# A Three-Helix Minibinder on an Alanine-Rich Face of a Flavoprotein Domain

One tyrosine stood out at this site, the only one on a surface built largely from the small and greasy side chains of helices. The target was a flavoprotein domain-containing protein from Actinomycetes; proteins of this class typically carry a flavin cofactor. The chain studied may be one domain of a longer protein.

Target sequence: MTDRTLYIVTCGAPLASRVGDGVREARSRGWNPYVIPTDAAQPWLESQDLGDAPTITGNRRPGESKRTPKADAVVVVPLTFNSLNAWANGNATTYPLTTLSAALGSRTPTAAVPFAKHDLAGHPAWLASLAVLRYAGVRIVDPHDGATASLEPIASGAGDSVAADFQWDWVLRQL

The starting binder was a minibinder of 68 residues.

Starting design: SDFAEEAKNISPEEFSEIHEATVEEAVEILRETGKDPDPYYEEVKAHIGSKLKGLFENLAELADELNQ

The tyrosine was target Tyr135. Around it lay target Leu127, Ala128, Ala131 and Val132, with Pro124 at one side, a loop at Gly90 at another, and two arginines, Arg107 and Arg134, supplying positive charge. The binder met this surface with three helices. Phe3 on helix 1 packed on Gly105, Arg107 and Tyr135, helix 2 lay along Leu127 and Ala131, and helix 3 ran from Pro124 past Asn89 to Ser101. Every structure and every effect on binding described here was calculated by modelling the interface; none was measured in an experiment. In each step, mutations were made to the best design so far, called the baseline.

## Helix 3 from Pro124 to Ser101

The first step combined glutamate 43 to glutamine with phenylalanine 56 to serine. The double variant was annotated, by prediction, as strongly affinity-lowering, and the baseline stayed as it was. In the baseline, binder Glu43 packed on target Pro124 and binder Phe56 on target Tyr135. The variant could not be placed reliably on the target, so its new contacts are unknown. Serine offers Tyr135 no aromatic surface, which may have contributed, but the two mutations were not separated.

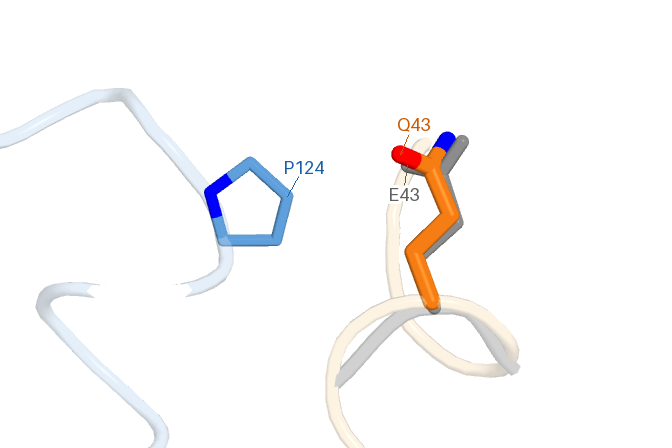
Close-up of glutamate 43 to glutamine, with the old side chain in gray, the new one in orange and the target's Pro124 in blue. Throughout, dashed lines are the polar contacts of just the one model drawn; only those that persist from model to model count as bonds in the text.

The next step joined aspartate 2 to glycine, glutamate 43 to phenylalanine and valine 44 to alanine. The target was predicted to associate less readily with this variant than with the baseline, which was retained. Phe43 held no lasting contact with the target, while Ala44 only grazed Leu127 and Ala128, where Val44 had packed on both and on Pro124. Residue 2 made only marginal contact before and after. His47 also lost Pro124 and Ala125, and Lys51 lost Ala88. New packing of Ala21, Thr22 and Glu25 on Tyr135 did not offset this in the prediction. The smaller alanine probably covered less of the greasy surface.

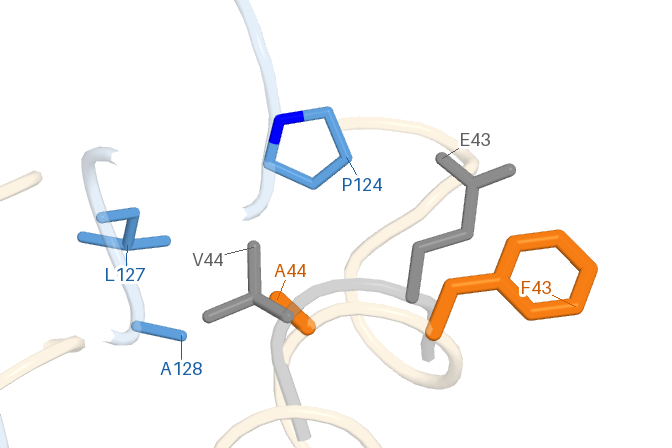
Close-up of valine 44 to alanine and glutamate 43 to phenylalanine, with target residues Pro124, Leu127 and Ala128.

Isoleucine 18 to leucine, on helix 2, was then paired with isoleucine 48 to valine, on helix 3. Relative to the baseline, the pair weakened the predicted association with the target and was not kept. Both new side chains held their partners, Leu18 on Tyr135 and Val48 on Ala128. The losses lay elsewhere: Ala4 from Gly105, Val44 from Ala128 and Lys51 from Val132. Nothing at the two mutated positions themselves explains the result.

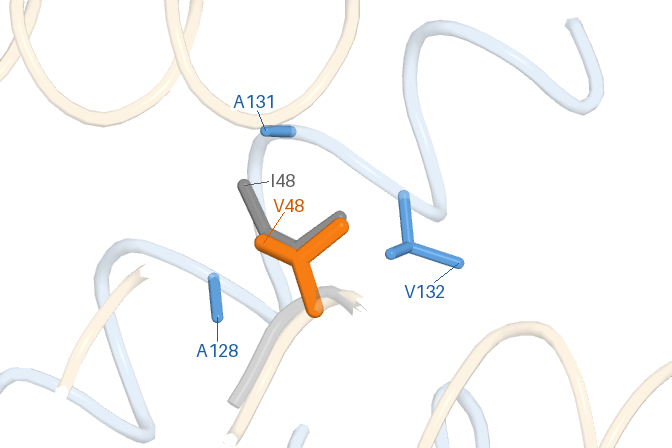
Close-up of isoleucine 48 to valine, with target residues Ala128, Ala131 and Val132.

Lysine 51 to proline was made alone. It was annotated as strongly affinity-lowering in the prediction, and Lys51 was kept. This lysine sat mid-helix, packing on target Ala88, Ala125, Ala128, Ser129 and Val132 and hydrogen bonding to Asn89 and Ser129. With proline, no dependable placement of the binder emerged. The likely reason is twofold: proline disrupts helices, and it lacks the long, charged side chain of lysine.

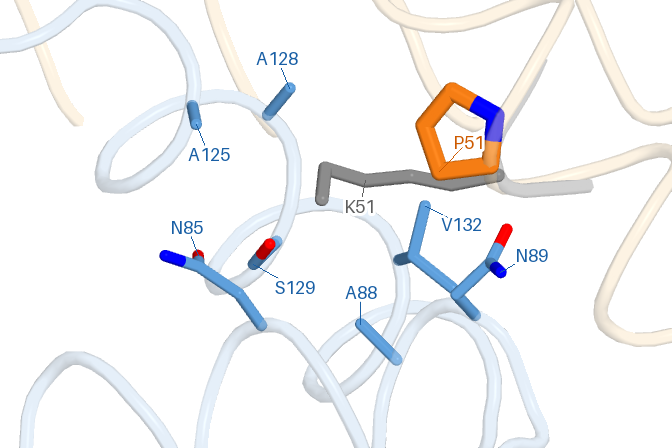
Close-up of lysine 51 to proline, with target residues Asn85, Ala88, Asn89, Ala125, Ala128, Ser129 and Val132.

Leucine 59 to aspartate, also made alone, lay further along helix 3. The target was predicted to associate less readily with this variant than with the baseline, so Leu59 stayed. Leu59 had made only light contact with target Ser101 and Gly105, and Asp59 made none that lasted. Leu52 and Phe56 lost their packing on Tyr135, and Leu55 lost a backbone-to-backbone hydrogen bond with Asn89, while Ala21 gained Tyr135. A negative charge probably suited this largely greasy stretch poorly.

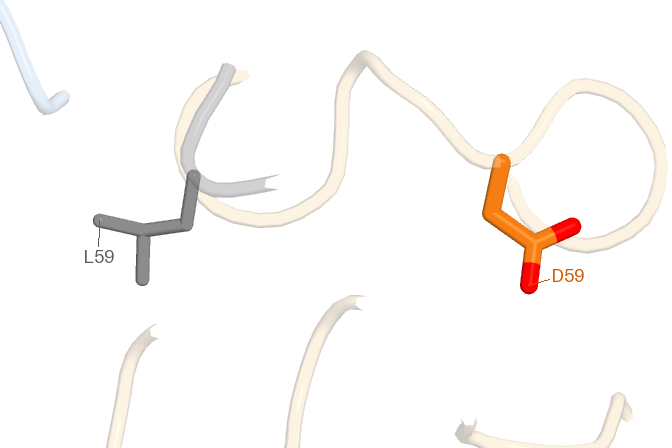
Close-up of leucine 59 to aspartate, with the old binder laid onto the new pose and no target residue near enough to be drawn.

Histidine 47 to glutamate was another single mutation. Relative to the baseline, it strengthened the predicted association with the target, and Glu47 was carried forward. The local contacts did not foretell this. His47 had packed on target Pro124 and Ala125, whereas Glu47 only brushed Ala125 and Ala128. Phe3 gained packing on Leu104, but the side chain of Asn58 lost its hydrogen bond to the backbone of Gly90. The contacts leave the gain largely unexplained.

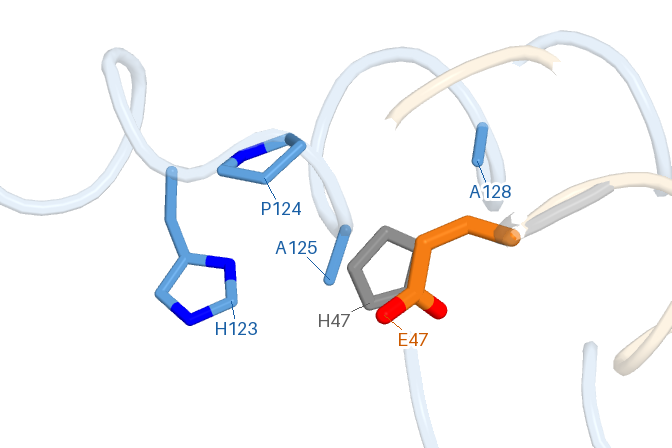
Close-up of histidine 47 to glutamate, with target residues His123, Pro124, Ala125 and Ala128.

## Helix 2 along Leu127, Ala131 and Tyr135

Threonine 22 to valine, on helix 2, was combined with glycine 54 to asparagine, on helix 3. The pair was annotated as affinity-enhancing in the prediction, and both mutations joined the baseline. Val22 kept the packing of Thr22 on target Ala131 and Val132 and added Tyr135. Asn54 packed on target Asn89 and hydrogen bonded to it, where Gly54 had only grazed the loop. Some packing by Phe3, Ile48 and Lys51 was lost. A greasier side chain facing greasy residues and a polar one facing Asn89 are both plausible contributors, but their shares are unknown.

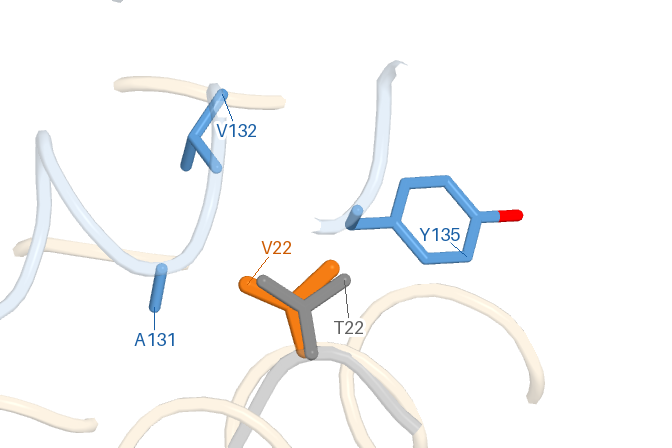
Close-up of threonine 22 to valine, with target residues Ala131, Val132 and Tyr135.

The next variant carried phenylalanine 3 to asparagine, valine 22 to isoleucine and alanine 26 to isoleucine. The target was predicted to associate far less readily with it than with the baseline, which was retained. Phe3 had packed on target Leu104, Gly105 and Arg107, Val22 on Ala131, Val132 and Tyr135, and Ala26 on Leu127. The variant had no trustworthy bound arrangement. Replacing an aromatic ring with a small polar group was probably costly, though the other two mutations may have mattered as well.

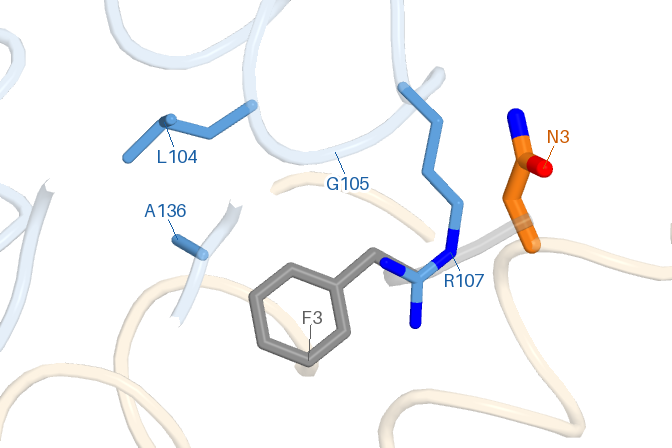
Close-up of phenylalanine 3 to asparagine, with the variant laid onto the earlier design's pose and target residues Leu104, Gly105, Arg107 and Ala136.

Four mutations followed together: isoleucine 18 to leucine, valine 22 to leucine, alanine 26 to glutamate and valine 44 to glutamate. Relative to the baseline, they greatly weakened the predicted association with the target, and none was kept. Ala26 and Val44 had both packed on target Leu127, and Val44 also on Pro124 and Ala128. The model again found no convincing placement. Two negative charges directed at greasy residues offer a reasonable explanation, but not an isolated one.

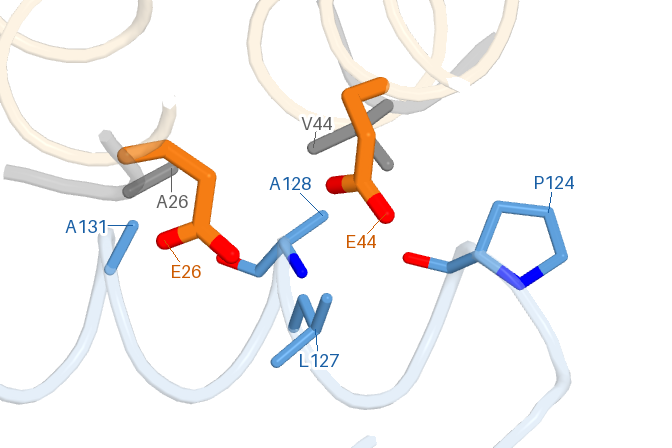
Close-up of valine 44 to glutamate and alanine 26 to glutamate, with target residues Pro124, Leu127, Ala128 and Ala131.

## The Gly90 loop, Arg134 and Gly105

Threonine 33 to alanine, glutamate 43 to alanine and asparagine 58 to glutamate were made together. The triple variant was annotated as affinity-enhancing in the prediction, and all three mutations were carried forward. Ala43 still packed on target Pro124. Glu58 kept its packing on Gly90 but gave up the side-chain hydrogen bonds of Asn58 to the backbone of Asn89 and Gly90. Thr33 had touched the target only lightly, and Ala33 had no stable contact. Lys51 regained Ala88 and added Asn89, and Leu55 packed on Gly90 while losing its backbone bond with Asn89. The added packing may have helped, but no single mutation can be credited.

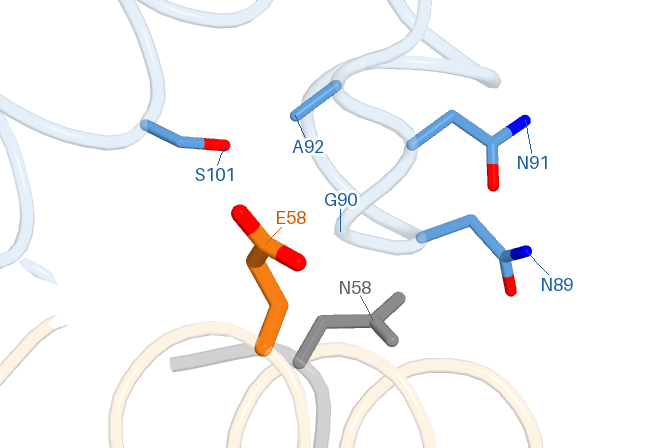
Close-up of asparagine 58 to glutamate, with target residues Asn89, Gly90, Asn91, Ala92 and Ser101.

Glutamate 25 to glutamine and glutamate 32 to methionine, both on helix 2, came next. The target was predicted to associate less readily with this variant than with the baseline, so both glutamates stayed. Each had formed a salt bridge with target Arg134. Gln25 only skimmed Ala131, Arg134 and Tyr135, and Met32 found no firm contact. Ile29 also lost Leu130, and Lys51 its hydrogen bond to Ser129. Removing both negative charges beside an arginine is the likeliest reason.

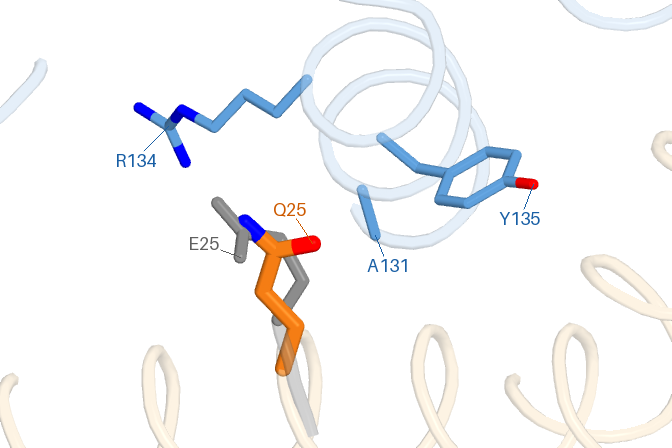
Close-up of glutamate 25 to glutamine, with target residues Ala131, Arg134 and Tyr135.

Alanine 4 to arginine was then joined with glutamate 58 to aspartate. Relative to the baseline, the pair weakened the predicted association with the target and was dropped. Arg4 kept the backbone pairing with target Gly105, added a side-chain hydrogen bond to that residue's backbone, and packed on Ser106. Asp58 gained a hydrogen bond to Ser101. Meanwhile Leu55 lost Gly90, and Leu66 lost Ala102 and Gly105. The lost greasy packing may have outweighed the new polar contacts.

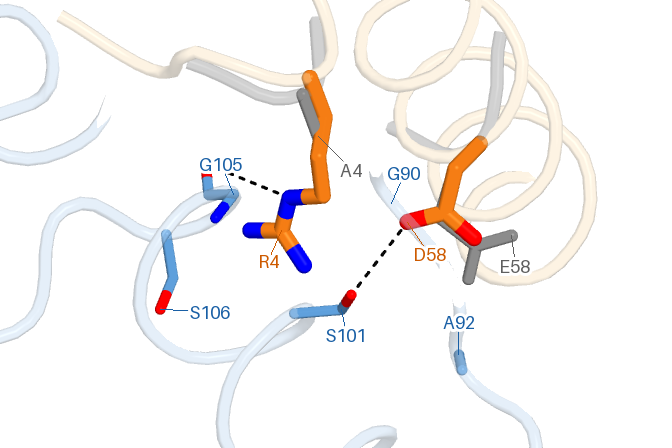
Close-up of glutamate 58 to aspartate and alanine 4 to arginine, with target residues Gly90, Ala92, Ser101, Gly105 and Ser106.

## Positions 18 and 48, and residues away from the target

Isoleucine 10 to methionine, serine 11 to threonine, isoleucine 18 to threonine and isoleucine 48 to threonine formed one step. The combination was annotated as affinity-enhancing in the prediction, and all four mutations entered the baseline. Thr18 still packed on target Tyr135 and Thr48 on Ala128, while residues 10 and 11 stayed clear of the target. Val44 lost Pro124 and Ala128. The contacts do not account for the improvement.

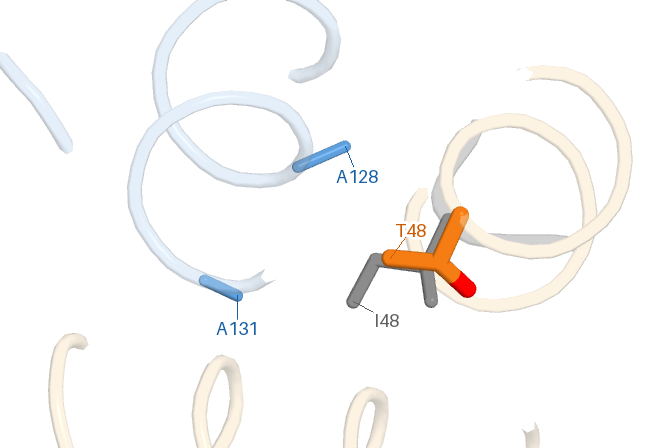
Close-up of isoleucine 48 to threonine, with target residues Ala128 and Ala131.

Lysine 8 to arginine and proline 39 to glutamine were tested together. The target was predicted to associate far less readily with this variant than with the baseline, and neither mutation was kept. Neither position touched the target before or after, so the contacts offer no explanation. Losing the rigid proline may have disturbed the binder's own shape, but this remains a guess.

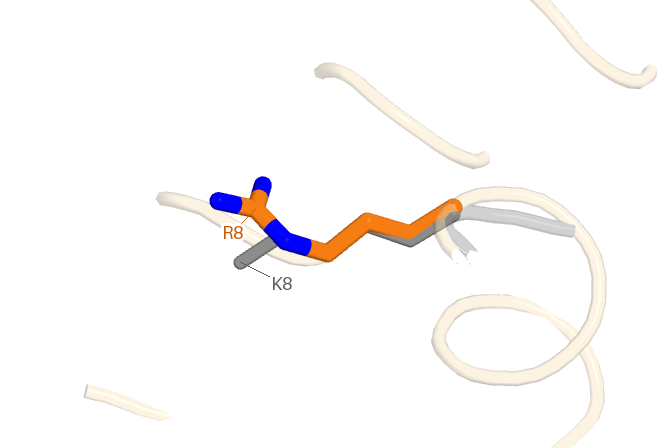
Close-up of lysine 8 to arginine, with no target residue near enough to be drawn.

## Phe3, Leu55 and the surrounding contacts

Glutamate 25 to valine, glutamate 47 to proline, asparagine 54 to aspartate and glutamate 58 to lysine were combined. Relative to the baseline, they greatly weakened the predicted association with the target, and all were rejected. Glu25 had packed on target Ala131 and Arg134, Glu47 on Pro124 and Ala125, Asn54 on Asn89 with a hydrogen bond, and Glu58 on Gly90 and Ala92. No reliable placement replaced these contacts. Proline within helix 3 is a likely contributor, but three other changes accompanied it.

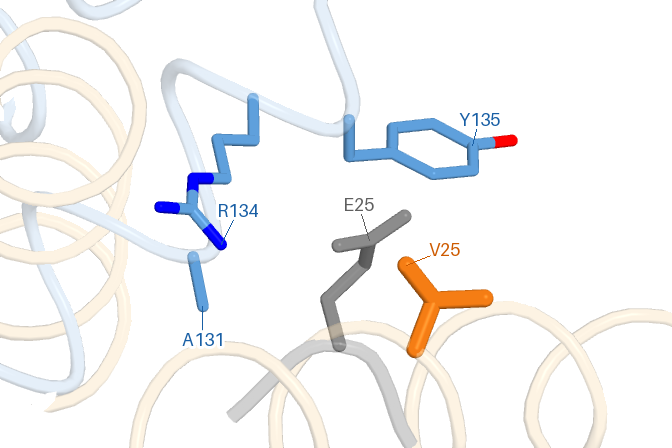
Close-up of glutamate 25 to valine, with the variant laid onto the earlier design's pose and target residues Ala131, Arg134 and Tyr135.

Phenylalanine 3 to glycine was paired with leucine 55 to glutamine. The double variant was annotated as strongly affinity-lowering in the prediction, and the baseline stood. Phe3 had packed on target Leu104, Gly105, Arg107, Tyr135 and Ala136; Gly3 kept only the backbone hydrogen bond with Gly105. Gln55 exchanged packing on Gly90 and Leu104 for packing on Ala88 and side-chain hydrogen bonds to the backbone of Trp87 and Ala88. Asn54 lost its contacts with Asn89. The loss of greasy side chains probably outweighed the added hydrogen bonds.

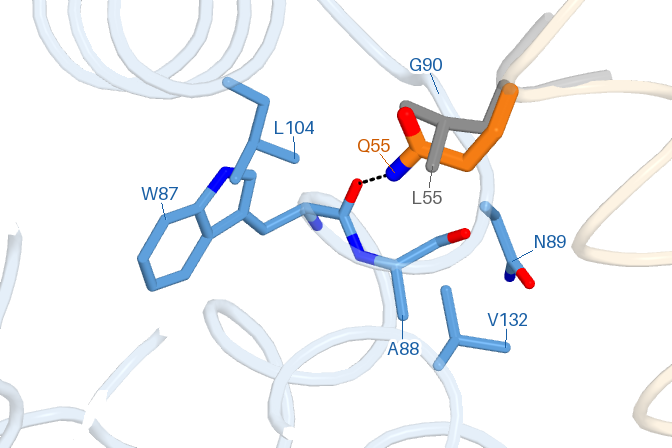
Close-up of leucine 55 to glutamine, with target residues Trp87, Ala88, Asn89, Gly90, Leu104 and Val132.

The following step brought together phenylalanine 3 to methionine, glutamate 6 to aspartate, isoleucine 29 to leucine and serine 50 to aspartate. The target was predicted to associate far less readily with this variant than with the baseline, which did not change. Besides the packing of Phe3, the baseline had a salt bridge from Glu6 to target Arg107 and broad packing by Ile29 on Leu127, Leu130, Ala131 and Arg134. No convincing bound pose was recovered. Methionine is greasy but not aromatic, which may have mattered at position 3.

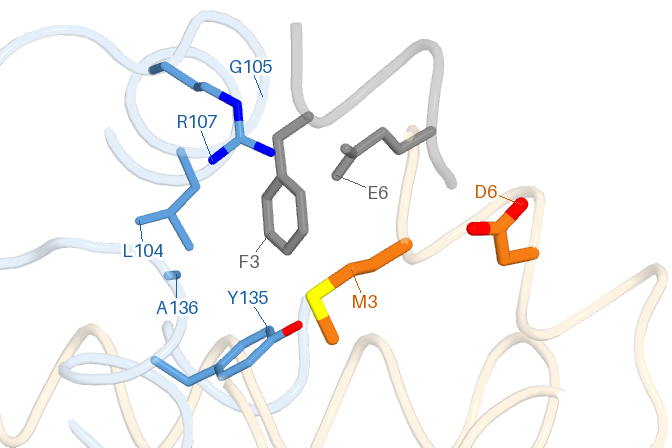
Close-up of phenylalanine 3 to methionine and glutamate 6 to aspartate, with the variant laid onto the earlier design's pose and target residues Leu104, Gly105, Arg107, Tyr135 and Ala136.

Alanine 26 to valine, tyrosine 40 to phenylalanine and leucine 66 to phenylalanine were also combined. Relative to the baseline, they greatly weakened the predicted association with the target, and none was adopted. Ala26 had packed on target Leu127 and Leu66 on Ala102 and Gly105, while Tyr40 had brushed Ala121. The variant's placement was too uncertain to interpret. Larger side chains at positions 26 and 66 may not have fitted, although the step did not isolate either.

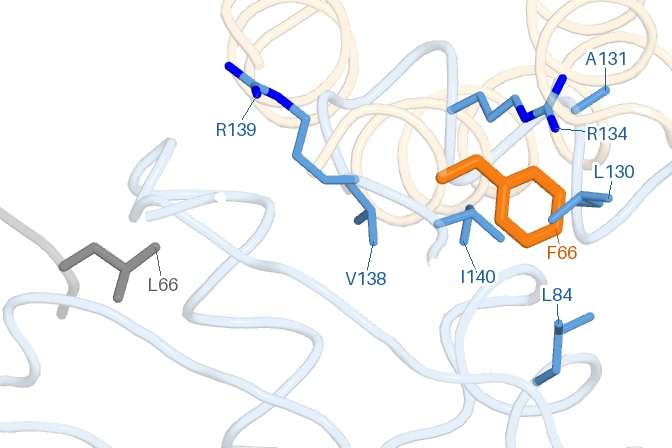
Close-up of leucine 66 to phenylalanine, with the variant laid onto the earlier design's pose and target residues Leu84, Leu130, Ala131, Arg134, Val138, Arg139 and Ile140.

The best design was therefore the baseline established by the threonine mutations at positions 11, 18 and 48 together with methionine 10. It was predicted to bind far better than the starting design.

Final design: SDFAEEAKNMTPEEFSETHEAVVEEAVEILREAGKDPDPYYEAVKAETGSKLKNLFEELAELADELNQ

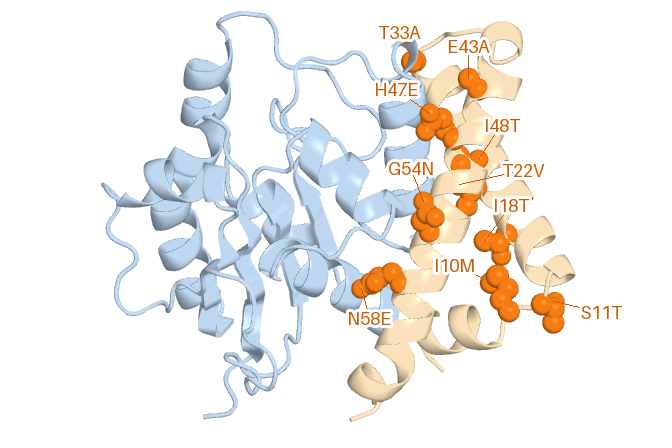
The whole final complex, with the target in pale blue, the binder in pale orange and the side chains that differ from the start as orange spheres.

## What this target wants from a binder

The predictions favored an aromatic anchor at binder position 3, set among target Leu104, Gly105, Arg107, Tyr135 and Ala136. Asparagine, glycine and methionine there all belonged to much weaker variants, though always with other mutations. Leucines at 55 and 66 extended this greasy contact.

On helix 2, the predictions favored valine at 22 and small alanine at 26, with glutamates at 25 and 32 facing Arg134. Every larger replacement at 26 fell in a much weaker variant, but never alone. Glu6 served Arg107 in the same way as the glutamates served Arg134.

On helix 3, the clearest evidence came from single mutations: lysine was favored over proline at 51, leucine over aspartate at 59, and glutamate over histidine at 47. Valine at 44 suited Leu127 better than alanine or glutamate appeared to, and asparagine at 54 matched Asn89. Alanine at 43, glutamate at 58 and threonine at 18 and 48 came with improvements, but only in combinations.

The predictions advised against proline within helix 3, against charge aimed at the greasy surface around Leu127, and against trading greasy packing for extra hydrogen bonds. They also advised caution at positions that never touch the target, since changing residues 8 and 39 together was predicted to be costly.